User: The target is a DUF559 domain-containing protein from Micrococcaceae, or possibly one domain of it.

Target sequence: MPRELLADQLRADRSGTALRALREIDMRAESIVEVDAQHLFRTNGIAYEAQVSIPGIGRVDFLLDGFLIVEIDGFAFHSQRADMLRDRDRNNASTVKGFAVLRYMPEHIWFNPDRVAAEIRAVLADRRQPTR

Starting minibinder: MSEEERREEARIIKDYAQRKMEMIVRFRSSGNPHLRTVARKRFQLLAELWSALKKLGRRETAEYAEGKLRYLLEKYKDPEMRRMYEENR

The predicted pose of the binder on its target:
């Protein structure tokens, strides 16, 4: 194999760097989605707390009325198995402790905001207290 | 990295760039001023991906991402998108 082709192959073997750059870009897009969700909450008069640490559950994207956890799923590309395992553990713990949980994709926030607002209002209106 | 892995990397990046371009089109089609702002933020991120691919020597995917950016520039003629494109050129 010519040395130039070998060097090109070695440079190509750094392809994890390109996917890492893409993941970093995608993570920044994820934080923008959280801002978009806050915009939806504010324009619909929905009170919320962002990035709330809940004992026994962990940090959640949003906590509404001390009762409803709202999570915005990131783009699938950057989700690692370890992240998925932690996510499932948090979801189960939330249920055990009596929290309501709604989970949305970014597309729900952007293109179905009235549906999202209606679902949130319905859960808050049917409010269930966390286990005391 | 194998030739198969290199082709899979390129496929993943192109799929990502295509999907982001399509989302920007959806944001602009909504008529919602907030989603117009979201479209510009997403354009900026796509332009930064293009810049990173160029710096990493990923010619094929860099040209693909640039094609999506140029399509959006021609379609919308948005001065802010133009500025973001030129900053990453």
């Amino acid at each position: 194999m010519p040395r130039e082709l070998l060097a090109d192959q070695l440079r190509a073997d750094r392809s994890g760097t390109a996917l890492r750059a893409l993941r970093e870009i995608d993570m920044r897009a994820e934080s923008i989605v959280e801002v978009d969700a806050q915009h939806l909450f504010r324009t619909n008069g929905i009170a919320y707390e962002a990035q709330v640490s809940i004992p026994g559950i962990g940090r959640v994207d949003f906590l509404l009325d001390g009762f409803l956890i709202v999570e915005i799923d990131g783009f699938a590309f950057h989700s690692q198995r370890a992240d998925m395992l932690r996510d499932r553990d948090r979801n189960n713990a939330s249920t055990v402790k009596g929290f309501a949980v709604l989970r949305y994709m970014p597309e729900h926030i952007w293109f179905n905001p009235d549906r999202v607002a209606a679902e949130i209002r319905a859960v808050l209106a049917d409010r269930r207290q966390p286990t005391r | 990295m194998s030739e198969e892995e290199r082709r899979e990397e390129a496929r993943i990046i192109k799929d990502y760039a295509q999907r982001k371009m399509e989302m920007i089109v959806r944001f602009r089609s909504s008529g919602n001023p907030h989603l117009r702002t979201v479209a510009r933020k997403r354009f900026q991120l796509l332009a930064e991906l293009w810049s990173a691919l160029k710096k990493l020597g990923r010619r094929e995917t860099a040209e693909y991402a640039e094609g999506k950016l140029r399509y959006l520039l021609e379609k919308y003629k948005d001065p802010e998108m133009r500025r973001m494109y030129e900053e990453n050129r």

Where is the site?

Advisor: It is mostly helical, running from target L19 and L22 past D26, R28 and I32 to D36, with W110 and F111 alongside. The binder's first two helices lie against it. All structures and outcomes here are computed predictions, untested by experiment.

User: Each step makes swaps in the template, the best design so far. Binder E48, in helix 2, forms a salt bridge with target R28. Suppose E48→Y were present. Would the binder be poorer?

Advisor: Yes, far poorer in the prediction. No reliable pose emerges, perhaps because the bulky ring fits badly beside target R28.

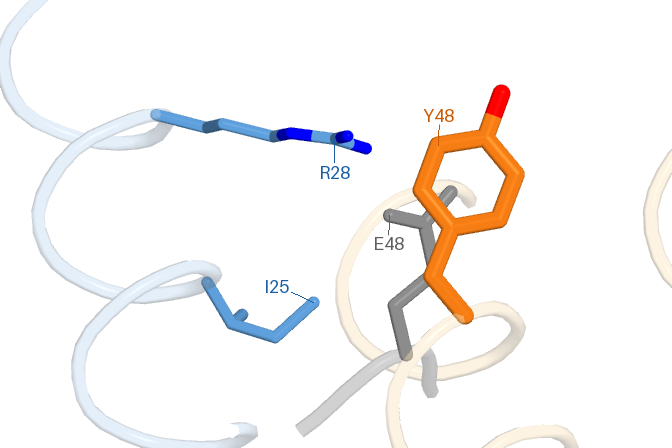
E48→Y near target I25 and R28, with the old side chain gray, the new orange and target residues blue. Here and below, any dashes link polar atoms that lie close in one sampled model; only those that persist from model to model count as bonds in the text.

User: In helix 2, L35 rests on target W110 and F111, and R42 on target I32 and W110. Do L35→F and R42→L bring stronger binding?

Advisor: Yes, predicted binding is stronger, and this becomes the template. Both new residues only graze target W110, with L42 also brushing target A29 and I32, so contacts don't explain the gain. Removing a charge from nonpolar surroundings may help, but neither swap is tested alone.

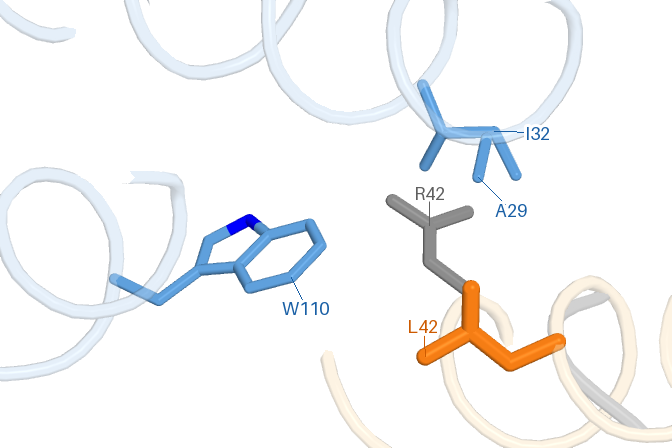
R42→L near target A29, I32 and W110, with the old binder laid onto the new pose.

User: M21, in helix 1, has no steady contact, while K41, in helix 2, touches target I32. With M21→A and K41→R, is the binder less sticky?

Advisor: Yes, it is modelled as far less sticky. The pose changes, with A21 against target L6 and A7, and R41 making no lasting contact. Either swap could be responsible.

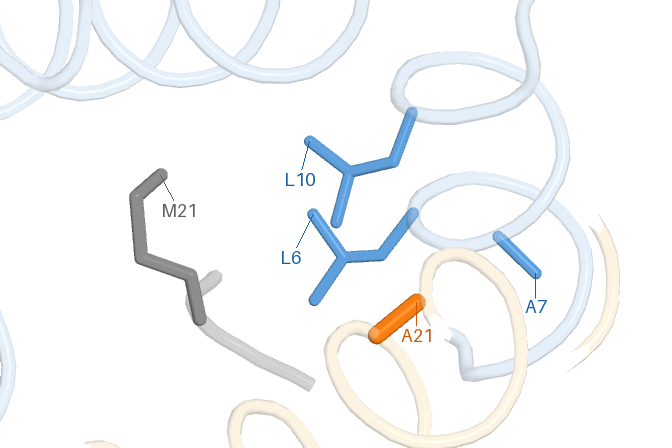
M21→A near target L6, A7 and L10, with the old binder laid onto the new pose.

User: In helix 2, V38 contacts target I32 and W110, and A52 grazes target A21. Do V38→M and A52→H compromise binding?

Advisor: No, predicted binding about matches the template, which stays. M38 keeps only target I32, while H52 settles against target A21, so a loss and a gain may cancel.

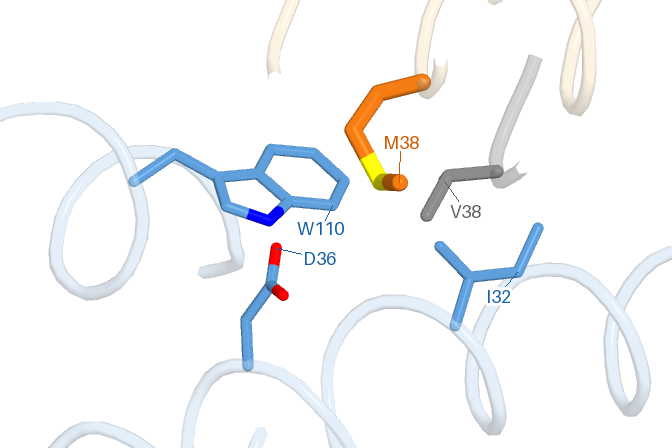
V38→M near target I32, D36 and W110.

User: In helix 1, M23 and F27 both lie on target W110 and F111, and M23 also on target E107. Would M23→F with F27→E make a poorer binder?

Advisor: Yes, a far poorer one is predicted. Both positions lose target W110, and binder H34 loses its hydrogen bond to target D36. A charge against the aromatic pair is a plausible cause, though F23 may contribute.

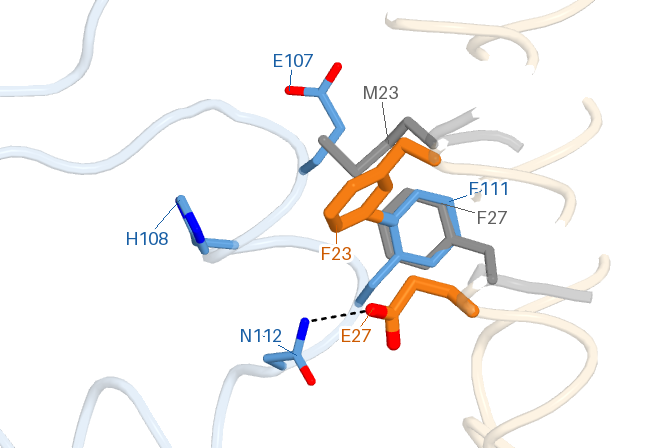
M23→F and F27→E near target E107, H108, F111 and N112, with the old binder laid onto the new pose.

User: R26, in helix 1, leans on target F111, and L42 brushes target A29, I32 and W110. Do R26→L and L42→Y strengthen binding?

Advisor: No, computed binding weakens greatly, and no dependable pose remains. Tyrosine may crowd position 42, or losing arginine's contact may matter.

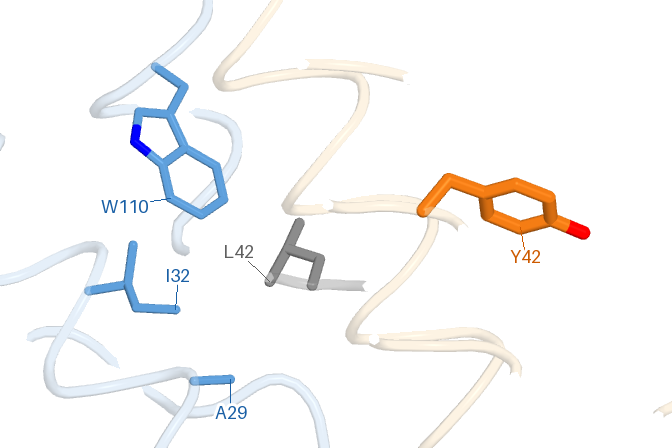
L42→Y near target A29, I32 and W110, with the variant laid onto the earlier pose.

User: S29, in helix 1, makes no steady target contact. Is the S29→A variant less sticky?

Advisor: No, it is predicted to be about equally sticky. Alanine suits helices but makes no contact either, and the template stays.

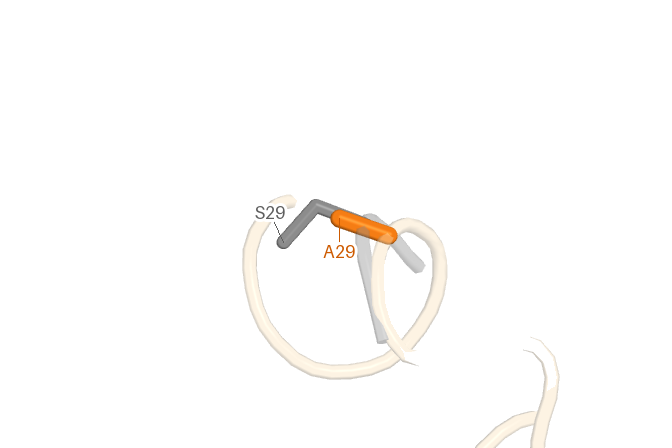
S29→A, with no target residue close enough to draw.

User: E74, in helix 3, also lacks a steady contact. Does E74→D compromise binding?

Advisor: No, modelled binding is much the same, so the template is unchanged. Aspartate keeps the charge and stays off the interface.

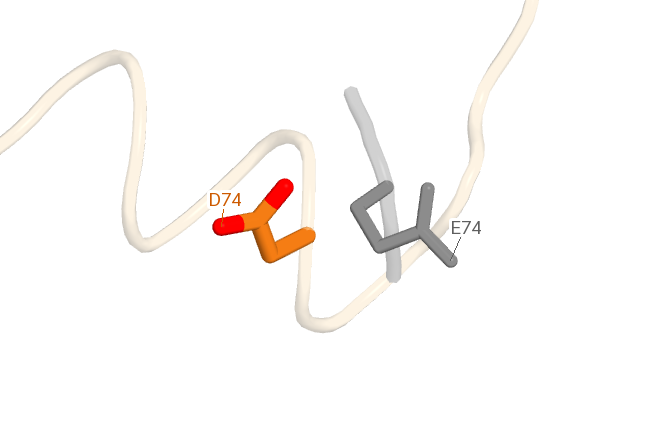
E74→D, with no target residue within drawing range.

User: In helix 1, R19 grazes target F75, and F27 sits on target W110 and F111. Suppose R19→E and F27→Y were present. Would the binder be poorer?

Advisor: Yes, the prediction is poorer. Both keep their contacts, which leaves the drop unexplained. The reversed charge or the added hydroxyl could be the cost.

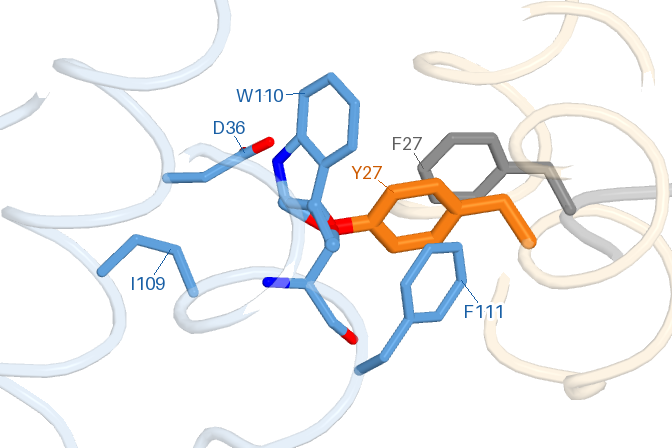
F27→Y near target D36, I109, W110 and F111.

User: E48 still pairs with target R28. Does E48→D bring stronger binding?

Advisor: No, predicted binding matches the template, which stays. The shorter acid still forms the salt bridge, which likely explains the tolerance.

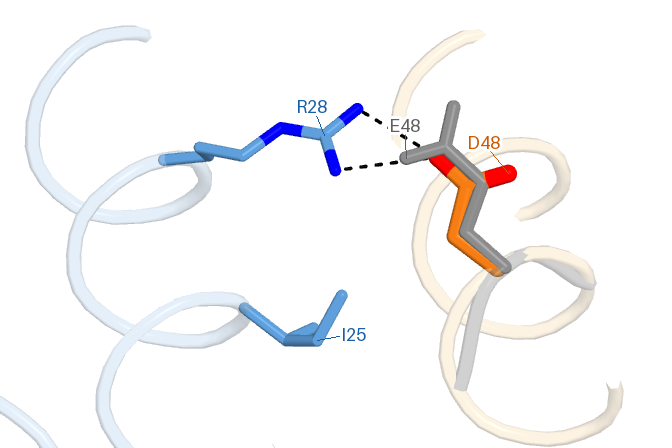
E48→D near target I25 and R28, with the old binder laid onto the new pose.

User: K20, in helix 1, lies against target F75, a loop residue. With K20→M, is the binder less sticky?

Advisor: No, it is modelled as stickier, and becomes the template. M20 keeps that contact, and binder L42 now reaches target F75 too. Methionine offers similar length without charge, probably favoring a nonpolar cluster around the ring.

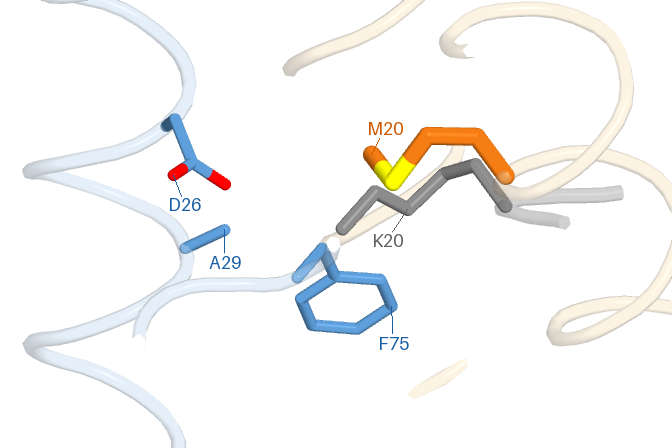
K20→M near target D26, A29 and F75.

User: F27 rests on target W110 and F111. Does F27→L compromise binding?

Advisor: No, it is a predicted improvement and is carried forward. L27 holds both rings, and binder L42 gains packing against target W110, though binder R19 stops packing against target F75. A smaller side chain that is still nonpolar may let the helices seat better.

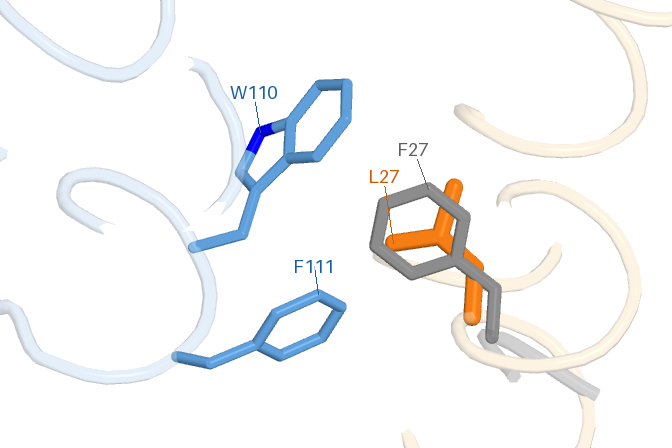
F27→L near target W110 and F111.

User: In helix 1, E9 touches target A18 and L19. Y16 contacts target L22, I25, D26, F75 and A76, and hydrogen-bonds to that D26. Would E9→K with Y16→F make a poorer binder?

Advisor: No, it is predicted to be about as good, and the template stays. K9 retains only target L19. F16 loses the hydrogen bond but keeps all the packing, suggesting the ring matters more than the hydroxyl.

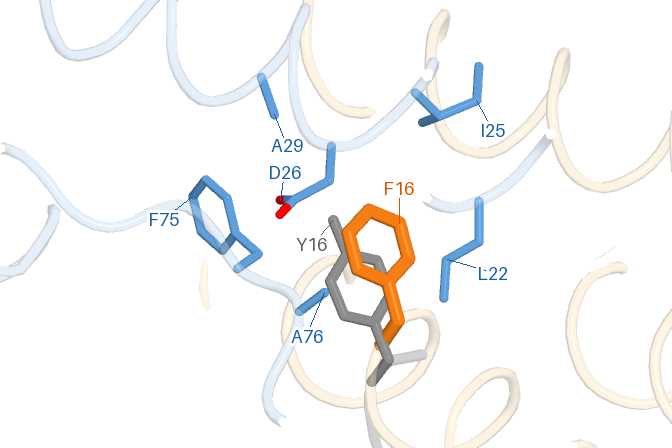
Y16→F near target L22, I25, D26, A29, F75 and A76.

User: L27 now covers target W110 and F111. Does L27→E bring stronger binding?

Advisor: No, predicted binding is far weaker. E27 loses target W110, and binder H34 lets go of target D36. A new salt bridge from binder R19 to target E107 doesn't compensate. Glutamate alone is enough here, probably because shielding its charge from water against aromatic rings is costly.

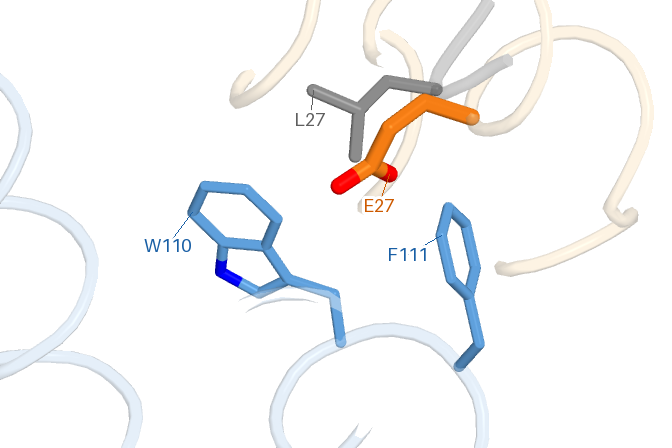
L27→E near target W110 and F111.

User: R11, in helix 1, has no steady contact, and L49, in helix 2, meets target L22 and I25. With R11→M and L49→F, is the binder less sticky?

Advisor: No, about equally sticky in the model, so the template stands. M11 stays clear of the target. F49 adds target A21, while binder R19 loses a hydrogen bond to the backbone of target F75. This patch seems to accept a ring without rewarding it.

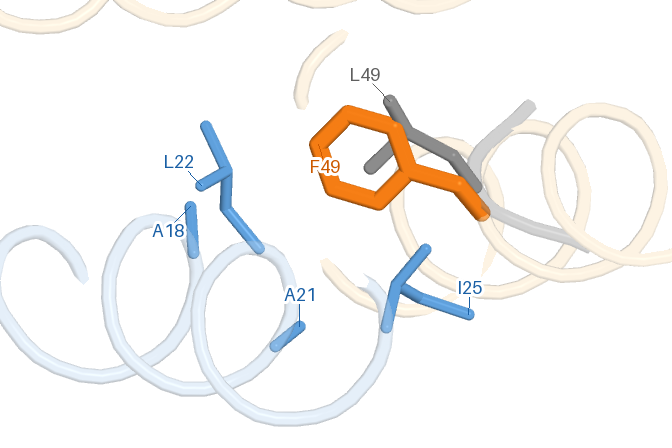
L49→F near target A18, A21, L22 and I25.

User: L27 and F35 both press on target W110 and F111. Do L27→Y and F35→P compromise binding?

Advisor: Yes, severely, according to the prediction. Y27 keeps both rings, but P35 has no steady contact, and binder H34 loses target D36. Proline may distort helix 2, though tyrosine could share the blame, since both Y27 variants fare worse.

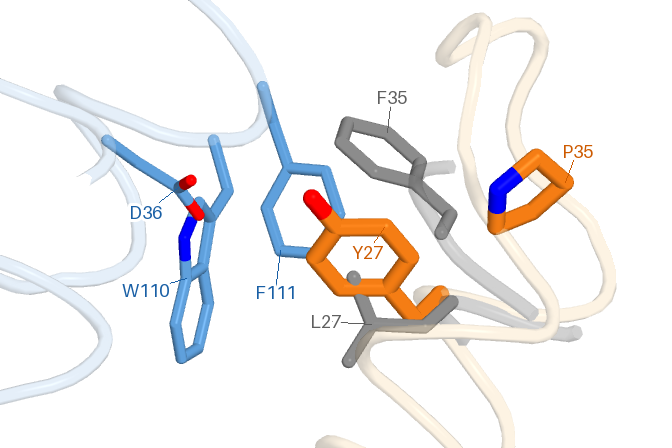
L27→Y and F35→P near target D36, W110 and F111.

User: In helix 2, L45 lies on target R28 and A29, beside E48 and its salt bridge. Suppose L45→I and E48→Q were present. Would the binder be poorer?

Advisor: No, it is computed to be about as good, and the template stays. I45 keeps both contacts, and Q48 hydrogen-bonds to target R28, so a neutral polar partner apparently suffices.

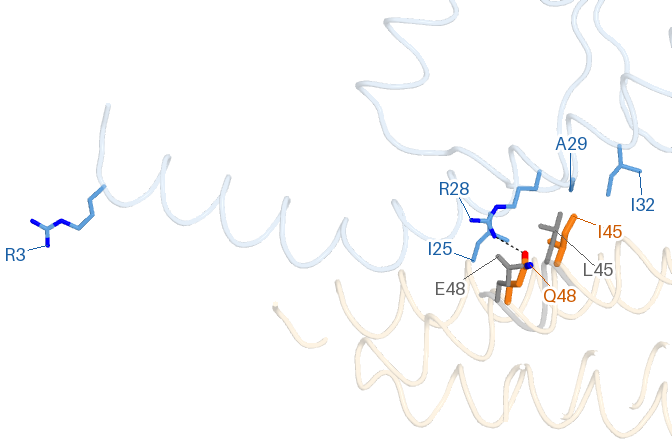
L45→I and E48→Q near target R3, I25, R28, A29 and I32.

User: Which design is best overall, and what does this target want?

Advisor: The best carries K20→M, F27→L, L35→F and R42→L. It is predicted to bind far better than the start, with a confidently modelled interface.

Final sequence: MSEEERREEARIIKDYAQRMMEMIVRLRSSGNPHFRTVARKLFQLLAELWSALKKLGRRETAEYAEGKLRYLLEKYKDPEMRRMYEENR

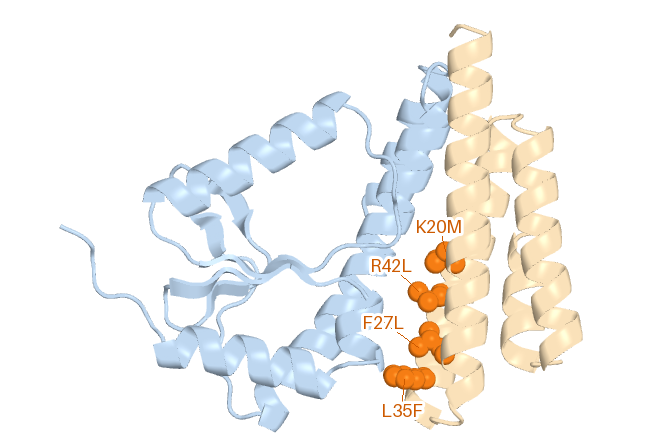
The final complex, target pale blue and binder pale orange, with side chains that differ from the start as orange spheres.

The predictions favor nonpolar cover for target F75, W110 and F111, supplied by binder M20, M23, L27, F35 and L42. Methionine beats lysine at binder position 20, and leucine beats phenylalanine at 27.

Along the target's helical face, they accept either ring tried at binder position 16 and nonpolar residues at 45 and 49. Opposite target R28, binder position 48 takes glutamate, aspartate or glutamine. The hydrogen bond from binder H34 to target D36 looks worth preserving, as several much poorer variants lose it.

The clearest things to avoid are glutamate at 27 and tyrosine at 48. Proline at 35 and tyrosine at 27 or 42 are also suspect, though each appears only alongside another swap.